Tuning a nanobody against a thioredoxin-like protein

A helical surface that mixes acids, arginines and hydrophobic side chains is an awkward thing to bind. The partner has to cover the nonpolar parts without burying a charge that has nothing to pair with. That is the problem posed by this site on a thioredoxin-like fold domain-containing protein from Micrococcales, whose sequence here may be just one domain. All structures and effects on binding are computed estimates, and none has been tested at the bench.

Target: MRTPATSPSARITVLSAPACHFCEDADAAIEAIGQDFAIEVEHLAIESPEGARLVAEHRPAMTPLVLVDGEFFSAGRLPRRKMIRMLSRRASDAETLALMNGVHRGQ

Starting nanobody: QVQLVESGGGLVQAEGSLRLSCLVSGDDVFFGAMGWYRQAPGKQREFVARIIAINLTKYADSVRGRFTISKDNSKKTLYLQMGSLQPEDTAVYYCRLLADGEYWGQGTQVTVSS

The predicted pose of the binder on its target:
């Protein structure tokens, strides 16, 4: 059961291998992004049971495999621009929804 | 080329106000997280304020209620309205953009005299 007072704007899964330079780059990027954006990050090893399942499902050509909310996002070098733009749009959409809910509450 | 240029700093008396501006130039880079940091002599650079999207703001406790961050997407400009300024606010203020990378301006000096 989830117990959040607020939900994160994205759930990020990073599937990594040992001695993986792109994995280290992705970890650093996601840490920096998490300081500004509301994200929840899960790290999995390719050797883990869930990691093996994800490799079989997505068949990434390179590590890291990155999923957003369970859906394929990238494999190999993390596209920072793509991720930050996606998170920015979600933040804008959530802000718009919050304003609409204020209007719908009536006077 | 992405450039961030701060302006609006200067000397002001305590309890005064200043408005800092940060013009962001570069193709398709005015998105992501934008913010202000400051560094007083002999101290580490510290967070002041950050804005995401239209109005998702965060402030350092030391400036909450006195400073307001905003932006104008059409002018590609980030602002910091600083009110009720105190000598402790004296620092170089830096604009920061987290977009396809992390970018910083060269800073603008704010000096608050008693």

Numbering runs sequentially along each chain, without an antibody scheme. At the start, binder CDR1 places D28 against target R81 and R85, and F31 on those arginines and I84. In CDR2, binder R50 pairs with target D36, while residues 52 to 56 cover D36, F37, A91, S92 and E95. In CDR3, binder R96 also pairs with target D36, L98 rests on target I84, and D100 pairs with target R81. Every substitution is in the binder, and each mutant is compared with the template, meaning the best design so far.

1. With V29T, R50K, A99V and G101E, predicted binding moves upward. Binder K50 keeps the salt bridge to target D36 and adds a hydrogen bond to the backbone of Q35. Binder T29, V99 and E101 only graze the target around R80, R81 and I84. The lysine is the most visible explanation, but no mutant isolates it. All four substitutions enter the template.

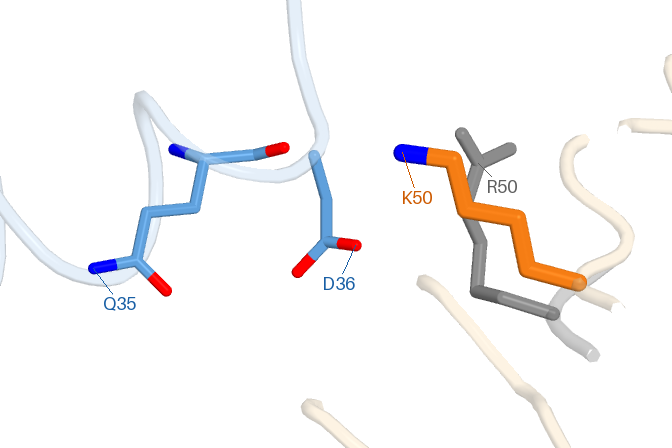
R50K beside target Q35 and D36, with the old side chain gray, the new one orange and target residues blue. These views use one predicted model apiece and draw its polar contacts as dashes; a bond that most other predictions lack is treated as absent in the text.

2. If G32S is made, the binder is expected to bind far worse. G32 in CDR1 hydrogen-bonds through its backbone to target S88, and with serine there the complex has no reliable pose. Presumably there is no room for a side chain, or the loop needs a backbone shape that glycine adopts most easily.

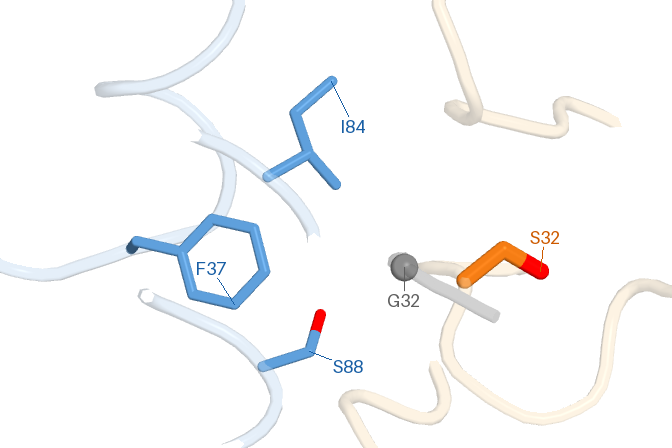
G32S with target F37, I84 and S88.

3. Under I52V, A53K, L56I and D100N, the modelled interface becomes much weaker, with no dependable placement of the binder. In the template, binder I52 covers target D36 and F37, and A53 sits on A91 and S92. A long lysine could crowd that spot, while N100 removes the charge that pairs with target R81. Either could be responsible.

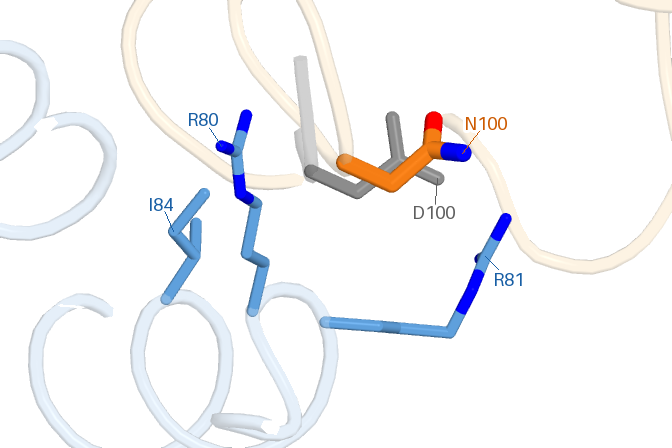
D100N with target R80, R81 and I84.

4. K50G, A53M, T57L and L98R versus the template: a large predicted advantage to the template. No convincing complex forms. Glycine cannot replace binder K50's bonds to target Q35 and D36, methionine enlarges position 53, and arginine puts a charge where L98 lay on target I33 and I84. Binder T57 had no stable contact to lose.

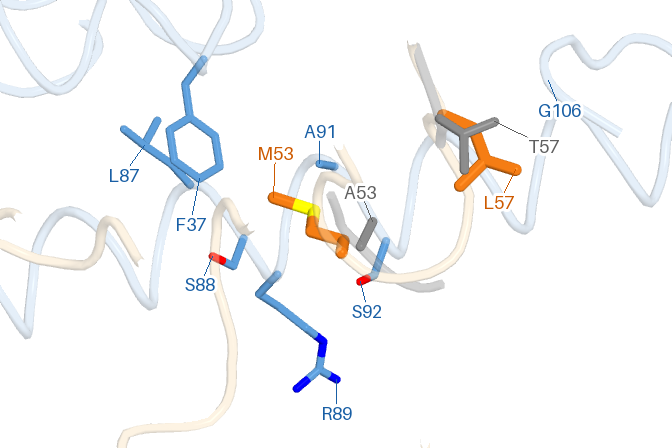
A53M and T57L, laid onto the template's pose, near target F37, S88, A91 and S92.

5. The computed verdict on A53V with I54G is strongly detrimental. Binder V53 only brushes target A38 and A91, and G54 loses the packing and backbone hydrogen bond that I54 made with target E95. The binder shifts, pulling D28 and F31 off target R81 and breaking D28's salt bridge with R85. New contacts, including binder N73 to target E95, apparently do not compensate. A CDR2 change can thus disturb CDR1's grip as well.

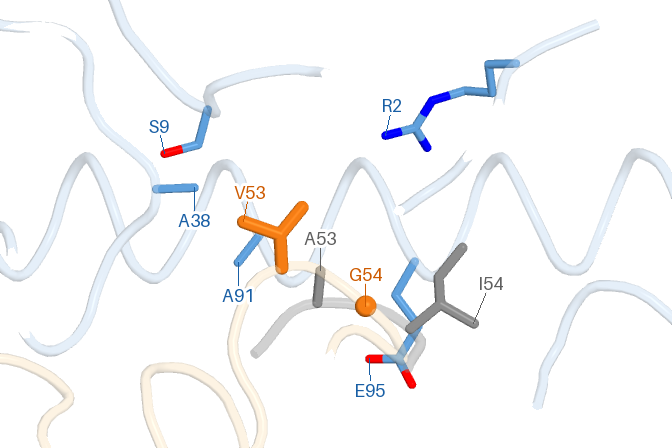
A53V and I54G, with the template laid onto the mutant's pose, near target A38, A91 and E95.

6. If F31P, N55D, L98Y and D100Y were made, binding would probably be badly compromised. The prediction settles on no pose. Proline removes the binder ring lying across target R81, I84 and R85, and Y100 gives up the salt bridge to R81. Binder D55 brings an acid toward target E95, and Y98 adds bulk at I33 and I84. The blame cannot be divided among them.

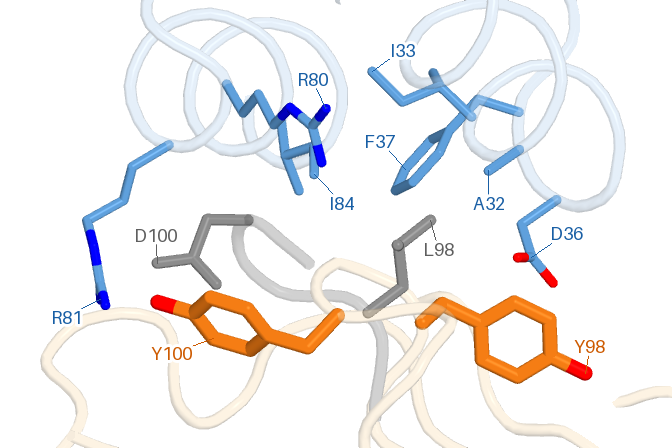
L98Y and D100Y, laid onto the template's pose, near target I33, D36, R81 and I84.

7. After A53G and L56S, modelled binding goes up. Binder G53 only skims target S88 and S92, and S56 rests on A91 in place of L56's backbone hydrogen bond to E95. The neighbors gain: binder I52 now reaches target A91, I54 hydrogen-bonds through its backbone to S92, and K50 bonds to the backbone of D36. Smaller side chains seem to let CDR2 settle against the helix, although neither substitution is tested alone. Both are carried forward.

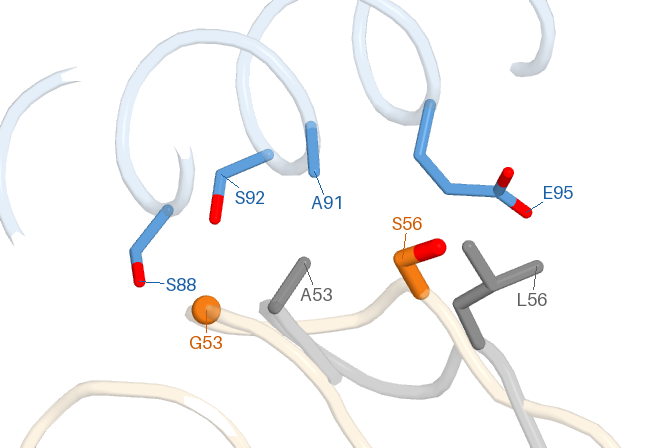
A53G and L56S with target S88, A91, S92 and E95.

8. With G32S, G53N, S56K and L98I, the binder is predicted to bind far worse and finds no credible pose. G32S already had that effect alone, so it may be enough here. Binder N53 and K56 also restore bulk beside target S88, A91 and S92. Little can be learned about I98 in this company.

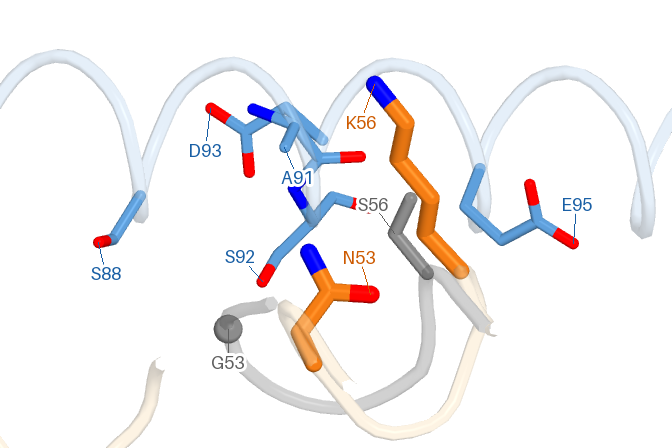
S56K and G53N, laid onto the template's pose, near target S88, A91, S92 and E95.

9. D100W makes the predicted interface much weaker. The tryptophan still lies against target R81, but the salt bridge from this position is gone, and a new one from binder D28 to R81 does not rescue the mutant. Since this is a single substitution, it is good evidence that packing at position 100 cannot stand in for the carboxylate.

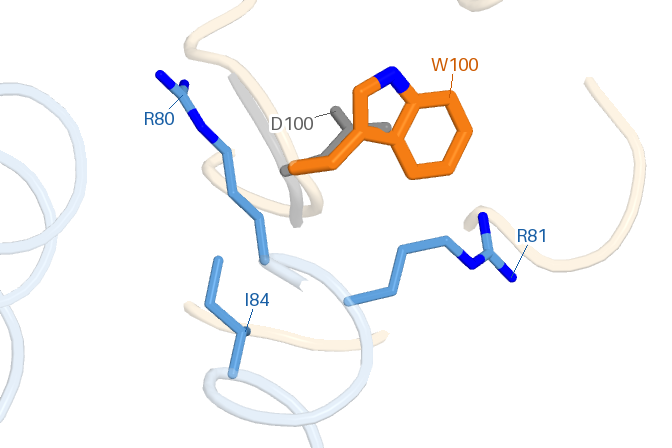
D100W with target R80, R81 and I84.

10. Comparing M34L, K50R, N55D and S56D with the template, the prediction heavily favors the template. Binder R50 keeps the hydrogen bond to target D36's backbone but lacks the salt bridge. Binder D55 and D56 lose their hold on target E95, T96 and A91, possibly helped along by repulsion from E95. The pose shifts, and binder F31 slides from target R81 and I84 toward S88, R89 and S92. Binder position 34 makes no lasting contact with either side chain.

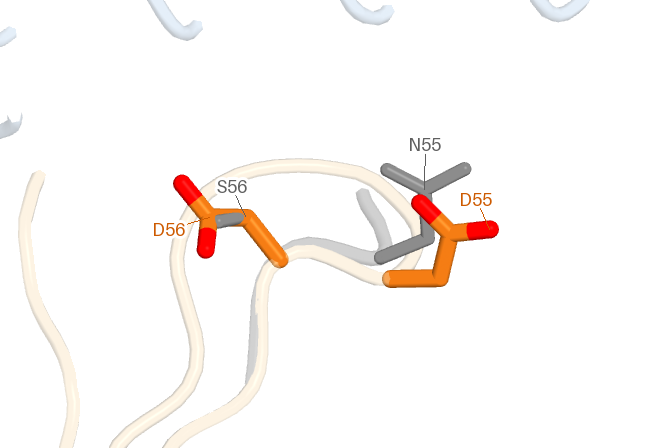
N55D and S56D, with the template laid onto the mutant's pose and no target residue close enough to draw.

11. I52L with G53F is judged highly detrimental to predicted binding, and the binder's placement becomes uncertain. Binder I52 had fitted against target F37, S88 and A91, and leucine branches at a different point. The likelier trouble is a phenyl ring at position 53, where glycine lay beside target S88 and S92, though the two effects are not separated.

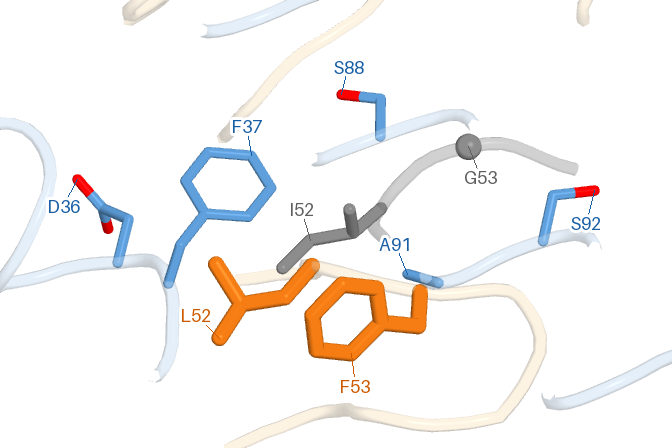
I52L and G53F with target D36, F37, S88, A91 and S92.

12. If L98M were made, binding would probably be improved. Methionine keeps leucine's packing on target I33 and I84 and extends it to A32 and D36. Its longer, unbranched and flexible side chain plausibly follows this surface more closely while staying uncharged. The gain belongs to this substitution alone, and M98 joins the template.

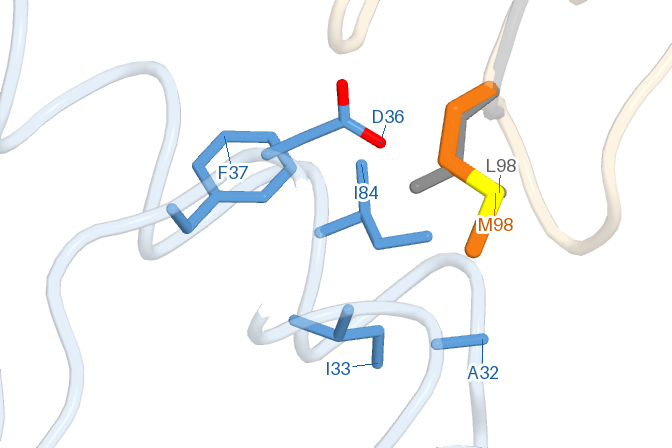
L98M with target A32, I33, D36, F37 and I84.

13. Following T29R, G32Y, I52V and D100W, computed binding drops steeply, leaving no trustworthy pose. D100W was costly alone, and tyrosine is much larger than the serine that binder position 32 failed to accommodate near target F37, I84 and S88. With those two present, the result says little about R29 or V52.

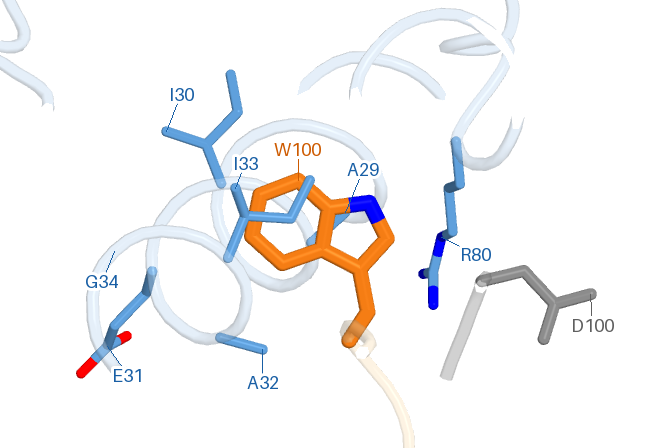
D100W, laid onto the template's pose, near target A32, I33 and R80.

14. Given D28E, I54Y, N55K and M98R, the binder is expected to bind much worse. Binder E28 keeps neither D28's backbone hydrogen bond to target R81 nor its salt bridge with R85, and F31 leaves R81 and I84. Binder R98 gains a salt bridge with target D36 but gives up I33, while Y54 and K55 retain the hydrogen bonds to S92 and T96. Binder D27 also picks up target R81. The new ion pairs appear not to repay the lost packing and CDR1 contacts.

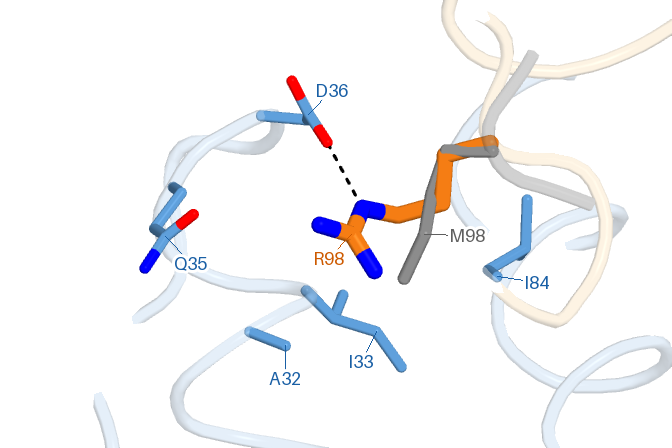
M98R with target A32, I33, Q35, D36 and I84.

15. Under D28F, T29L, G32R and R96E, the modelled interface weakens greatly and no pose is well supported. Phenylalanine removes the binder acid that pairs with target R85, and arginine fills the apparently tight position 32. R96E turns a salt bridge with target D36 into a meeting of like charges. Any of these could account for the loss.

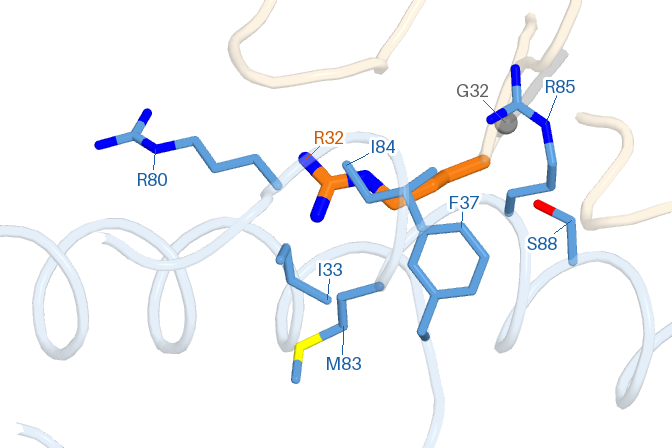
G32R, laid onto the template's pose, near target F37, I84, R85 and S88.

16. F31S versus the template: advantage to the template in predicted binding. The phenyl ring covered target R81, I84 and R85, whereas serine only just reaches R85. Binder D28 also loses its bonds to R81 and R85, although D27 gains a salt bridge with R81. The ring therefore seems both to supply packing and to hold CDR1 in place.

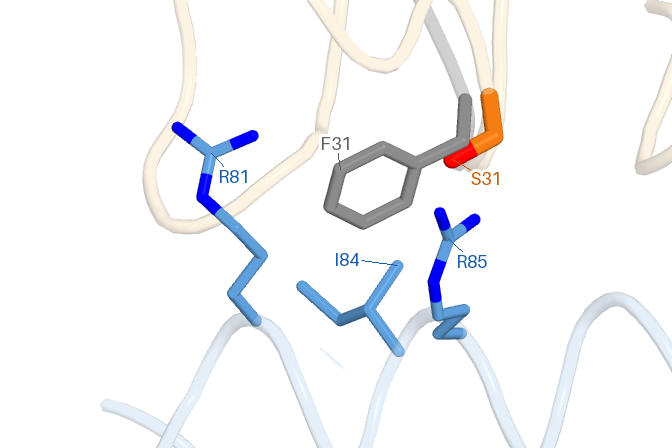
F31S with target R81, I84 and R85.

17. The modelled effect of G53P is severely detrimental. Proline does pack on target F37 and A91, but the binder adopts a different pose. Its ring adds bulk and restricts the backbone, and either could prevent the close approach that glycine allows. More contact at one residue need not mean a better complex.

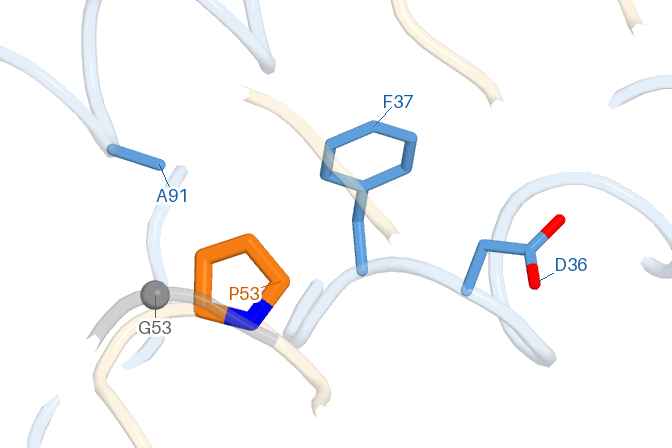
G53P, with the template laid onto the mutant's pose, near target D36, F37 and A91.

18. With T29V, N55R, S56R and M98L, binding would probably be greatly compromised. Binder R55 makes a backbone hydrogen bond to target E95 but loses T96, and R56 only grazes A91, A94 and E95. Neither forms a salt bridge. Binder I52 slips off target S88 and A91, L98 returns to covering just I33 and I84, and V29 stays marginal. Opposite charge near E95 is evidently no guarantee of a better fit.

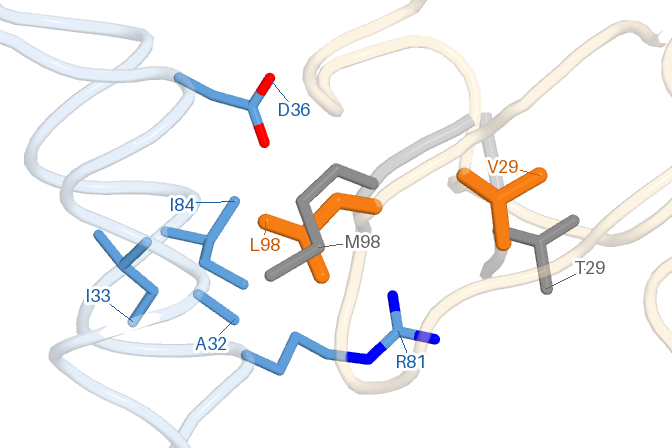
M98L and T29V with target A32, I33, D36, R81 and I84.

The best design overall is mutant 12, carrying V29T, R50K, A53G, L56S, L98M, A99V and G101E. It has a confidently modelled interface and is predicted to bind far better than the starting nanobody.

Final nanobody: QVQLVESGGGLVQAEGSLRLSCLVSGDDTFFGAMGWYRQAPGKQREFVAKIIGINSTKYADSVRGRFTISKDNSKKTLYLQMGSLQPEDTAVYYCRLMVDEEYWGQGTQVTVSS

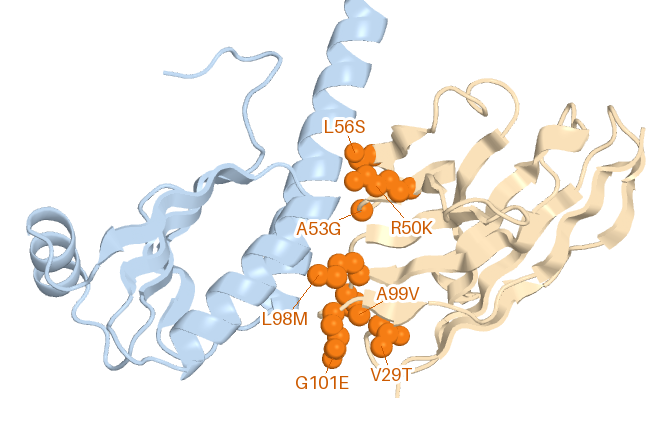
The whole final complex, with the target pale blue, the binder pale orange and side chains that differ from the start as orange spheres.

For this target, the predictions favor binder aspartates at 28 and 100 facing target R85 and R81, with phenylalanine at 31 lying across those arginines and I84. They favor methionine over leucine at binder position 98, against target A32, I33, D36 and I84. Target D36 is met by a salt bridge from binder R96 and a hydrogen bond to its backbone from K50, though neither position is tested alone.

Along the target helix from S88 to T96, the predictions favor a compact binder surface: glycine at 32 and 53, isoleucine at 52 and 54, and small neutral polar residues at 55 and 56. The clearest things to avoid are a side chain at 32, proline at 53, and loss of the ring at 31 or the acid at 100. Larger residues at 53 and charges of either sign at 55 and 56 also look unfavorable, but that evidence comes from combined substitutions.